Editing a nanobody against a Microbacterium HMA domain-containing protein

The target is an HMA domain-containing protein from Microbacterium, possibly one domain of it: MGARGAVGTRTRRIMTQDLADIQLLRIDGMTCSHCEHSVTEALVALPEIAAVTADAAAGTARIEAVGALDLDRIDAAVTEAGYRLVR

The starting nanobody, numbered sequentially rather than by an antibody scheme: DVQLQESGGGSVQAGGSLTLSCTASGLISPNYNTGWYRQAPGKERELIATIKYDGRPVYKDSVQGRFIITRDNTGDNTKSTVTLQMNRLKPEDTAVYYCNTFDIIRIKETWGQGTRVTVSS

A model of the two together, with the target as the first chain:
Amino acid sequence: MGARGAVGTRTRRIMTQDLADIQLLRIDGMTCSHCEHSVTEALVALPEIAAVTADAAAGTARIEAVGALDLDRIDAAVTEAGYRLVR
Amino acid sequence: DVQLQESGGGSVQAGGSLTLSCTASGLISPNYNTGWYRQAPGKERELIATIKYDGRPVYKDSVQGRFIITRDNTGDNTKSTVTLQMNRLKPEDTAVYYCNTFDIIRIKETWGQGTRVTVSS
């Protein structure tokens, strides 16, 4: 699935993954739970972001946002926190 | 743990207004975002408004100017009420509306059970 997550299948079994505003970011450099909090703090400070769940083991951050994400601002926030957004 | 109580849904004619309420209890601090999501039949759930931990509201373009989100923290840090005043309602606003909190300290999300809004033409 070249897209982030499995969203977009046309089957009717889509249940909790029906959240249209969820984005899954790939973030390099997260090695522990302290990294998860750092990424979360950096991202949740952005105005349009309502919720962030970072998973260091998976190298991902799940984002719930109002509208489309500004990947340049997200990249800047992740970089400032010391990590790397995989684009 | 946080518990959410939603209320205020119902039926209204197009052009009317409704106010939804979401009361959160069990909060450990004022550091949480509260969002309103909606899901129309056959559509994905979408985030339409959030009030951030610093009090700043943010709206999806489709509701900007018609919906107003506010938060009232009367009392201690353990309880909060967030309202969504919905004005100039359209049939397209028909959906189940869900309240959601995100605790930025605990990194934990909690969902309400949903309240139904029907807007008839």
């Amino acid at each position: 699935m070249g897209a982030r997550g499995a969203v977009g299948t046309r089957t009717r079994r889509i249940m909790t993954q029906d959240l249209a505003d969820i984005q899954l970011l790939r973030i390099d450099g997260m090695t522990c739970s302290h990294c998860e909090h750092s990424v979360t703090e950096a991202l949740v400070a952005l105005p349009e972001i309502a919720a962030v769940t970072a998973d260091a083991a998976a190298g991902t951050a799940r984002i719930e946002a109002v509208g489309a994400l500004d990947l340049d601002r997200i990249d800047a926030a992740v970089t400032e926190a010391g990590y790397r957004l995989v684009r | 743990d946080v518990q959410l109580q939603e209320s205020g849904g119902g039926s209204v004619q197009a052009g009317g207004s409704l106010t939804l309420s979401c009361t959160a209890s069990g909060l450990i601090s004022p550091n949480y975002n509260t969002g309103w999501y909606r899901q129309a039949p056959g559509k994905e759930r979408e985030l339409i408004a959030t009030i951030k931990y610093d009090g700043r509201p943010v709206y999806k373009d489709s509701v900007q100017g018609r919906f107003i989100i506010t938060r009232d923290n009367t009392g201690d840090n353990t309880k909060s009420t967030v309202t969504l005043q919905m004005n100039r309602l359209k049939p397209e606003d028909t959906a189940v509306y869900y309240c959601n909190t995100f605790d930025i300290i605990r990194i934990k999300e909690t969902w309400g059970q949903g309240t139904r809004v029907t807007v008839s033409s």

Every structure and effect described here comes from computational prediction, not from measurement.

1. What happens when the binder's Arg56 changes to Tyr in CDR2, along with Ile107 to Leu and Glu109 to Tyr in CDR3? The combination is predicted to be harmful. Positions 56 and 107 keep their partners, the target's Pro47, His37 and Thr40. Tyr109 still touches target Ala51 and adds a hydrogen bond to target Thr53. These contacts do not explain the loss, and the starting design remains the current lead.

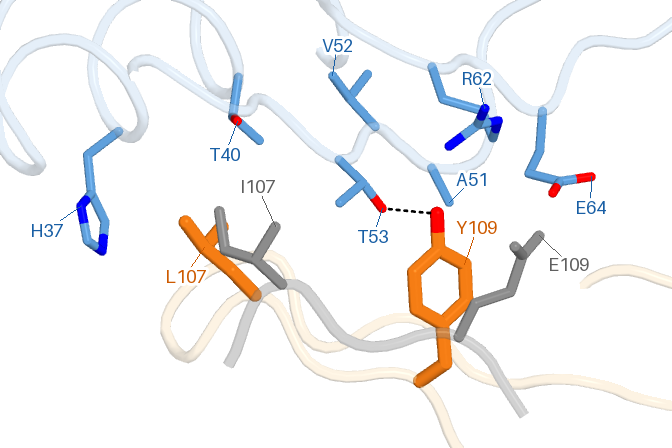
Glu109 to Tyr and Ile107 to Leu near target His37, Thr40, Ala51 and Thr53, with old side chains gray, new ones orange and target residues blue. Here and below, any dashes link polar atoms that lie close in one sampled model; the discussion ignores those that don't recur across predictions.

2. How does the binder fare with Lys52 to Glu and Tyr53 to Gly in CDR2, plus Glu109 to Asp? A large loss is predicted, and the edits are dropped. Lys52 hydrogen-bonds to the backbone of target Val44, Leu46 and Ile49, while Tyr53 only grazes the target. The variant has no reliable placement. Glutamate cannot donate hydrogen bonds to backbone carbonyls as lysine does, a plausible cause that this step does not isolate.

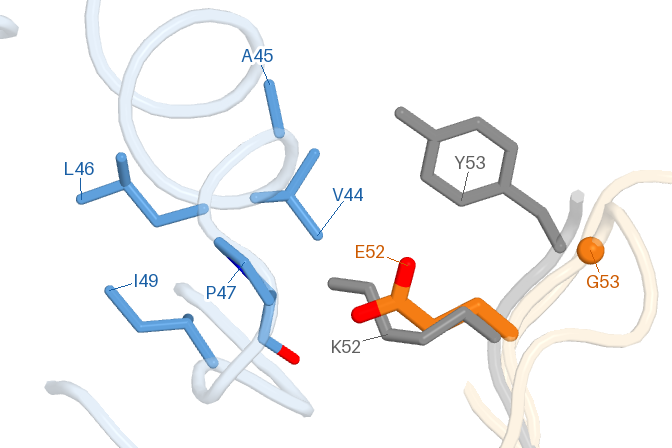
Lys52 to Glu and Tyr53 to Gly, overlaid on the earlier pose, near target Val44, Leu46 and Ile49.

3. What does Glu109 to Thr do alone? It is predicted to be helpful, and this variant becomes the current lead. The binder's Glu109 rests against target Ala51 but also lies near target Glu64, another negative charge. Thr109 makes no lasting contact, and the binder's framework Tyr37 gains one with target Leu19. The benefit probably comes from relieving charge repulsion, which can be worth more than a small packing contact.

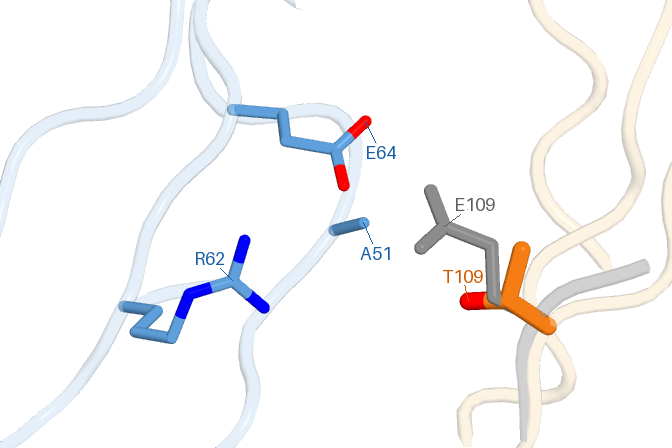
Glu109 to Thr beside target Ala51, Arg62 and Glu64.

4. What follows from Tyr59 to Ser in CDR2 with Phe102 to Ile in CDR3? The pair is predicted to destabilize the complex greatly and is not kept. In the current lead, Phe102 lies across target Thr40, Val44, Ala51 and Val52, spanning a helix and a strand, whereas Tyr59 only brushes target Val66. The variant cannot be placed with confidence. Losing the broad ring at 102 seems the likelier cause.

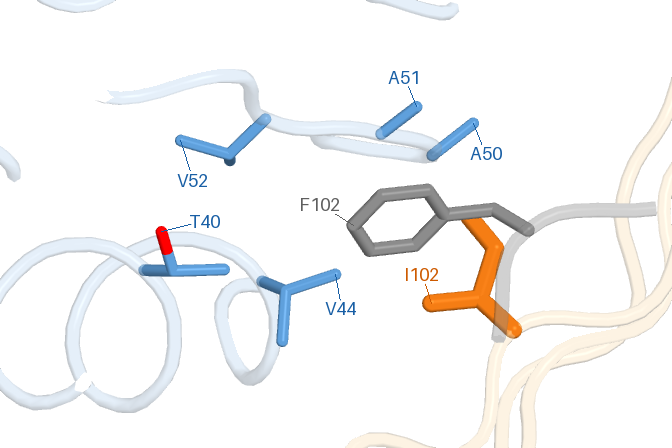
Phe102 to Ile among target Thr40, Val44, Ala51 and Val52.

5. Does Ile107 to Arg, in CDR3, make a difference? It is predicted to be harmless but no real gain, so the current lead keeps isoleucine. Arg107 preserves the packing against target His37 and Thr40, adding a hydrogen bond to that histidine and a salt bridge to target Glu36. Meanwhile, the binder's Tyr37 and Arg45 lose contacts with the target loop at Asp18 and Leu19, which may offset the new bonds.

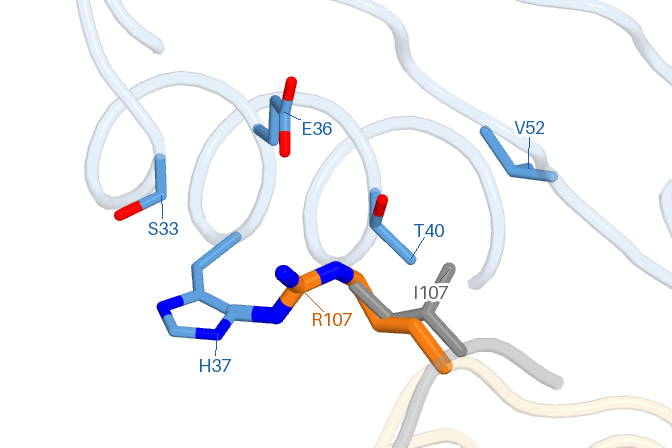
Ile107 to Arg beside target Glu36, His37 and Thr40.

6. What is the effect of Val58 to Thr and Tyr59 to Phe in CDR2, together with Phe102 to Arg? They are predicted to be severely damaging and are discarded. Binder Val58 normally sits against target Val66, and Phe102 covers the largely nonpolar patch around target Val44. No dependable arrangement emerges for the variant. Burying a charge on that patch could be costly, though a more polar residue at 58 may also contribute.

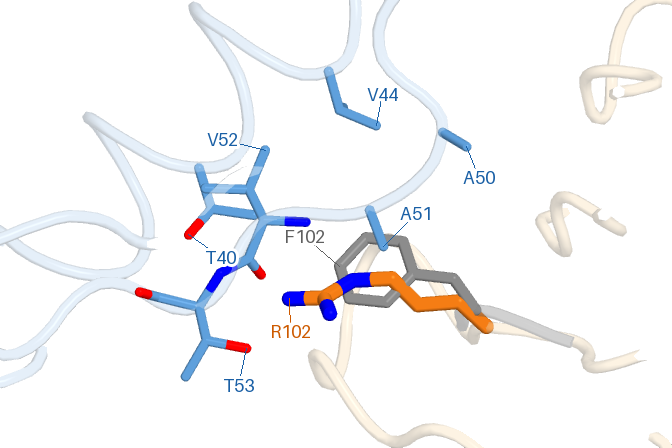
Phe102 to Arg, overlaid on the earlier pose, near target Thr40, Val44, Ala51 and Val52.

7. How do the CDR3 edits Asn100 to Lys, Phe102 to Ser and Ile104 to Leu turn out? They bring a large predicted loss, leaving the current lead in place. Before the edits, Asn100 skims target Glu64, and Ile104 joins Phe102 against target Val44. Afterward, the binder's position is uncertain. Serine is probably too small and polar to replace the ring, but again Phe102 does not change alone.

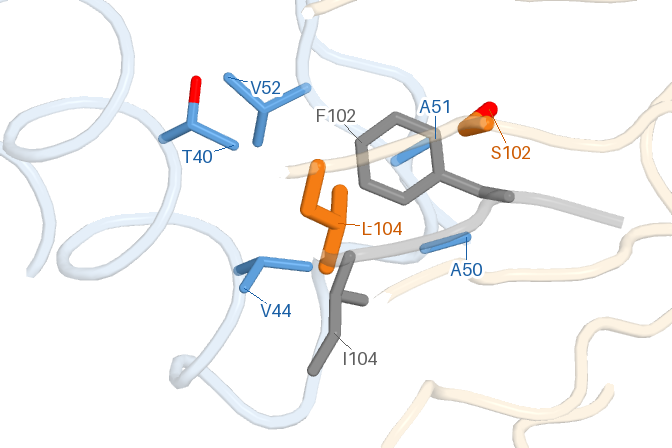
Phe102 to Ser and Ile104 to Leu near target Thr40, Val44 and Val52.

8. What comes of two aromatic edits, Lys52 to Trp and Ile107 to Tyr? Together they are predicted to be very harmful, and neither is carried forward. The modelled complex is too uncertain to show new contacts. Tryptophan is unlikely to reproduce the bonds between lysine's ammonium group and the target backbone, although tyrosine might also fit poorly against target His37 and Thr40.

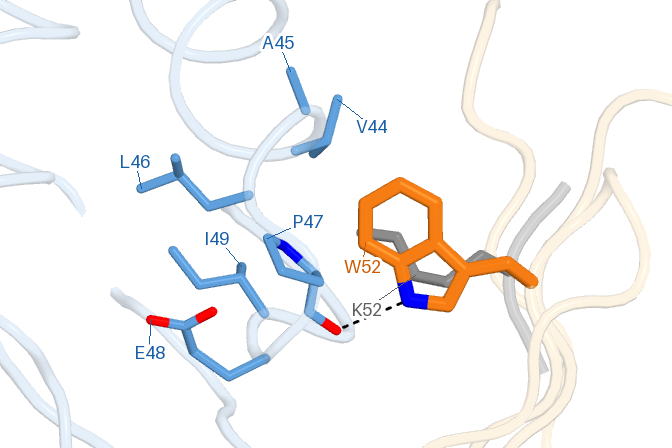
Lys52 to Trp beside target Val44, Leu46, Pro47 and Ile49.

9. Where do Asn33 to Phe in CDR1, and Thr50 to Leu and Val58 to Leu in CDR2, leave the binder? The set is predicted to destabilize the complex sharply and is dropped. Asn33 hydrogen-bonds to the backbone of target Ala50, Thr50 touches target Ala50 and Val66, and Val58 meets that same valine. The variant finds no convincing fit. All three replacements are larger, so crowding or the loss of the hydrogen bond could be responsible.

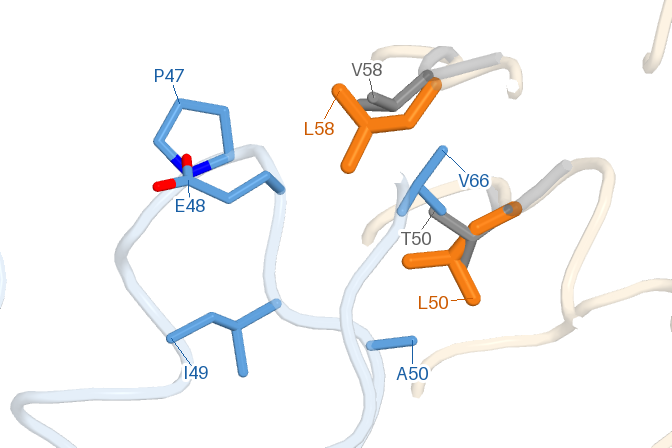
Val58 to Leu and Thr50 to Leu, overlaid on the earlier pose, near target Pro47, Ala50 and Val66.

10. What does Asn100 to Gln do in CDR3? It is predicted to be tolerated, with essentially no change, and the current lead stands. Asparagine hardly reaches target Glu64, while glutamine, one carbon longer, forms a hydrogen bond with it. That bond may only repay the cost of shedding water and ordering a longer side chain.

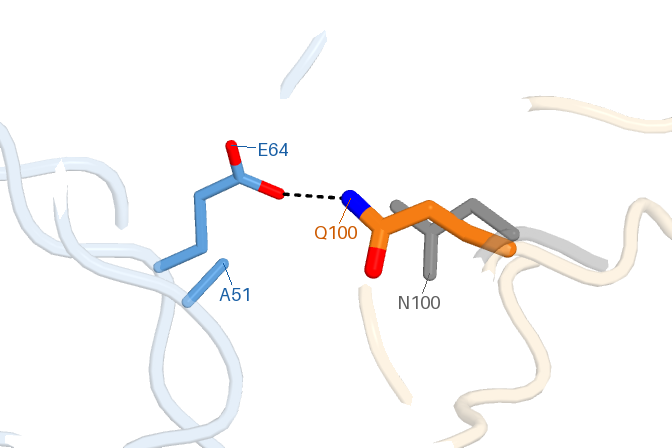
Asn100 to Gln beside target Ala51 and Glu64.

11. How does the binder respond to Lys52 to Leu alone? This edit is predicted to be highly damaging, so lysine stays. Leucine offers hydrocarbon surface but no side-chain donor for the backbone of target Val44, Leu46 and Ile49, and the variant has no trustworthy pose. This isolates position 52 and suggests that its hydrogen bonds, where the target helix ends in a loop, anchor the interface.

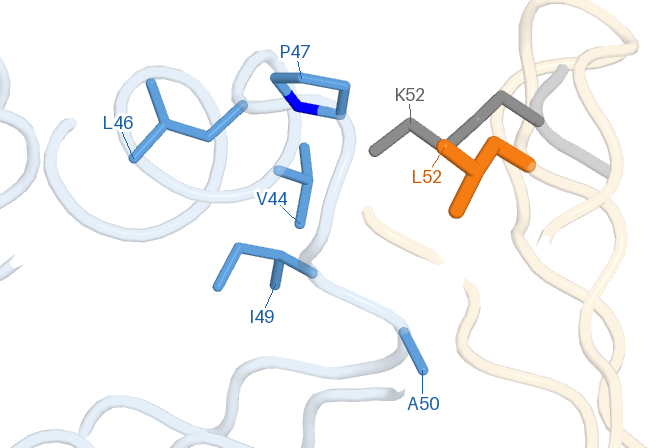
Lys52 to Leu near target Val44, Leu46, Pro47 and Ile49.

12. Does Ile105 to Thr, in CDR3, matter? The predicted effect is neutral, and the edit is not adopted. Either side chain only grazes target His37, which probably explains the indifference to polarity here. A backbone hydrogen bond between binder Arg45 and target Asp18 disappears without evident cost.

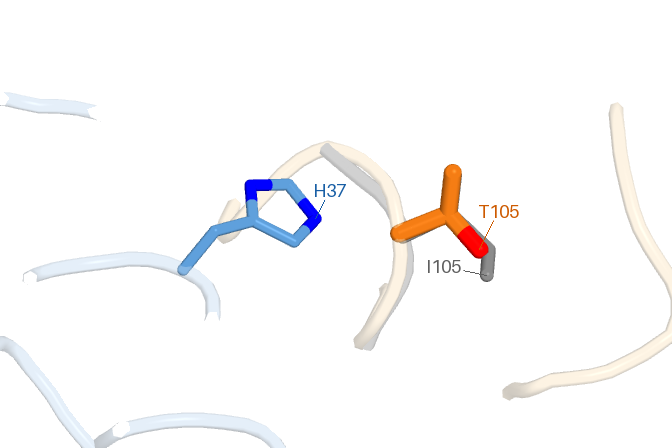
Ile105 to Thr beside target His37.

13. What happens with Val58 to Trp in CDR2? A large loss is predicted, and the current lead keeps valine. Val58 fits against target Val66, whereas the tryptophan variant cannot be positioned reliably. The likely reason is that the space beside the target's loops is too tight for a bulky double ring.

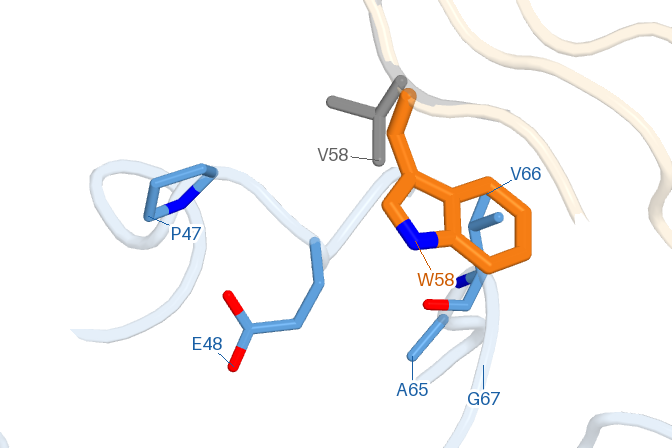
Val58 to Trp, overlaid on the earlier pose, near target Pro47, Glu48 and Val66.

14. What results from Arg56 to Ile, Tyr59 to Lys and Ile107 to Val? The trio is predicted to be harmless, though it does not displace the current lead. Position 56 loses its contact with target Pro47, position 59 still just brushes target Val66, and Val107 scarcely reaches target Thr40 and Val52. Binder Val58 gains a contact with target Glu48. The packing given up at 56 and 107 therefore seems dispensable.

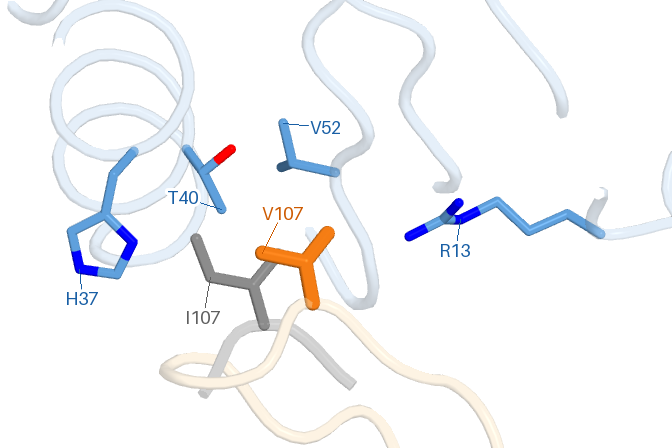
Ile107 to Val near target His37, Thr40 and Val52.

15. How does Tyr53 to Arg in CDR2 combine with Ile107 to Arg in CDR3? The pair is predicted to stabilize the complex, and both edits enter the current lead. Tyr53 only skims target Val44 and Ala45, but Arg53 forms a salt bridge with target Glu41. Arg107 pairs with Glu36 on the same target helix and lies against its His37 and Thr40. Since Arg107 alone is neutral in step 5, the gain appears to need Arg53, either by itself or in partnership.

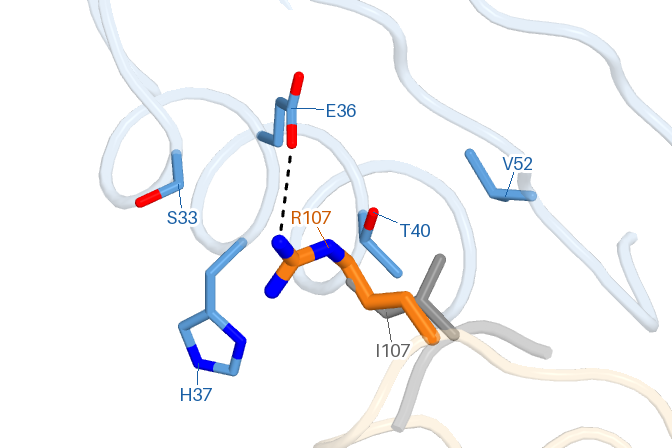
Ile107 to Arg with target Ser33, Glu36, His37 and Thr40.

16. What do Asn33 to Arg, Arg53 to Lys and Arg107 to Phe do together? They are predicted to be strongly harmful and are set aside. The old residues bond to the target's Ala50 backbone, Glu41 and Glu36, respectively, and the variant has no clear placement. Phenylalanine cannot form a salt bridge, lysine has less reach than arginine, and Arg33 may crowd the interface, but their shares cannot be separated.

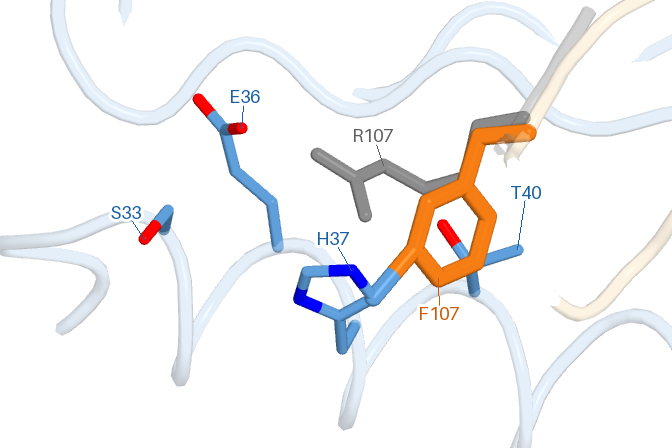
Arg107 to Phe beside target Glu36, His37 and Thr40.

17. What about Ile28 to Thr and Pro30 to Arg in CDR1, with Thr109 to Ile in CDR3? This set is predicted to be advantageous and gives the new current lead. Positions 28 and 30 make no lasting target contact before or after. Ile109 regains the packing against target Ala51 without bringing a negative charge near target Glu64, and binder Val58 picks up target Pro47. Ile109 offers the most visible explanation, though the CDR1 edits could act indirectly.

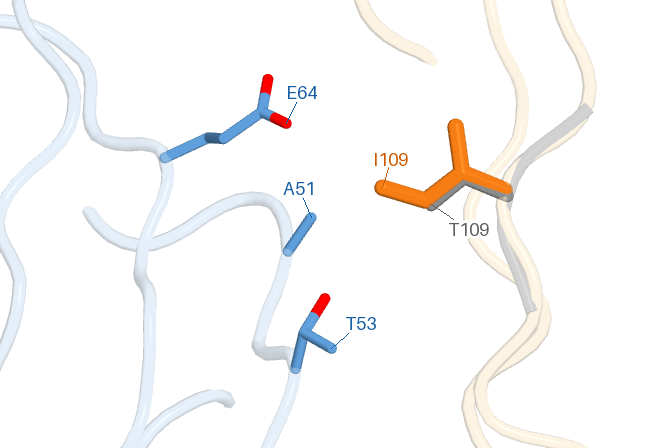
Thr109 to Ile near target Ala51, Thr53 and Glu64.

18. How does the binder fare with Lys52 to Gly and Ile104 to Thr? The predicted loss is large, and the current lead is unchanged. Thr104 still touches target Val44, but Gly52 loses all of lysine's bonds to the target backbone. Binder Thr50 also leaves target Ala50, and new contacts with target Asp21 and Glu48 do not compensate. In light of step 11, the missing lysine is the probable cause.

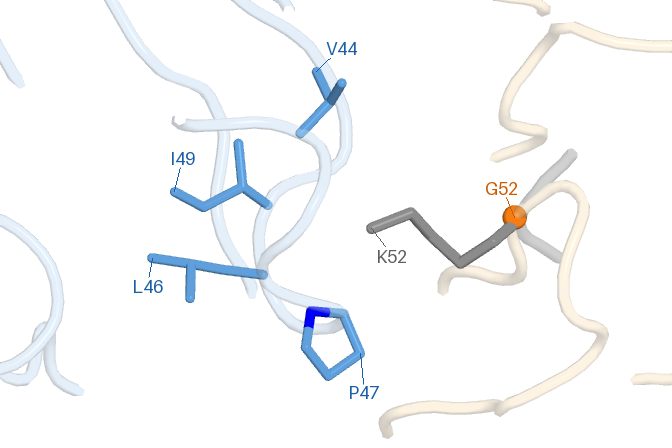
Lys52 to Gly near target Val44, Leu46, Pro47 and Ile49.

The best design overall comes from step 17 and shows a large predicted gain over the start. It carries Ile28 to Thr, Pro30 to Arg, Tyr53 to Arg, Ile107 to Arg and Glu109 to Ile, and its interface is modelled with confidence: DVQLQESGGGSVQAGGSLTLSCTASGLTSRNYNTGWYRQAPGKERELIATIKRDGRPVYKDSVQGRFIITRDNTGDNTKSTVTLQMNRLKPEDTAVYYCNTFDIIRRKITWGQGTRVTVSS

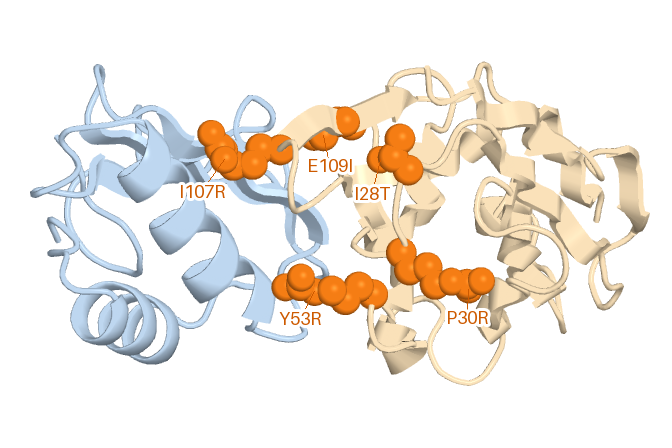
The whole final complex, with the target pale blue, the binder pale orange and side chains that differ from the start as orange spheres.

Against this target, the predictions favor a binder with lysine at 52 to bond with the target backbone from Val44 to Ile49, and a compact valine at 58 against target Val66. They also favor Phe102, beside Ile104, on the nonpolar patch around target Val44, although Phe102 is only ever changed alongside other residues. The same caution applies to keeping the small Asn33 and Thr50 near target Ala50. The binder's framework Tyr37 and Leu47 meet target Glu64 through Val66 but are untested.

Around this core, the predictions favor arginines at 53 and 107 facing target Glu41 and Glu36, and an uncharged residue such as isoleucine at 109. Binder positions 56, 59, 100 and 105 accept at least some changes, and an added hydrogen bond does not guarantee a gain. The choices to avoid are replacing Lys52, putting a bulky ring at 58, giving up the ring at 102 and placing a negative charge next to target Glu64.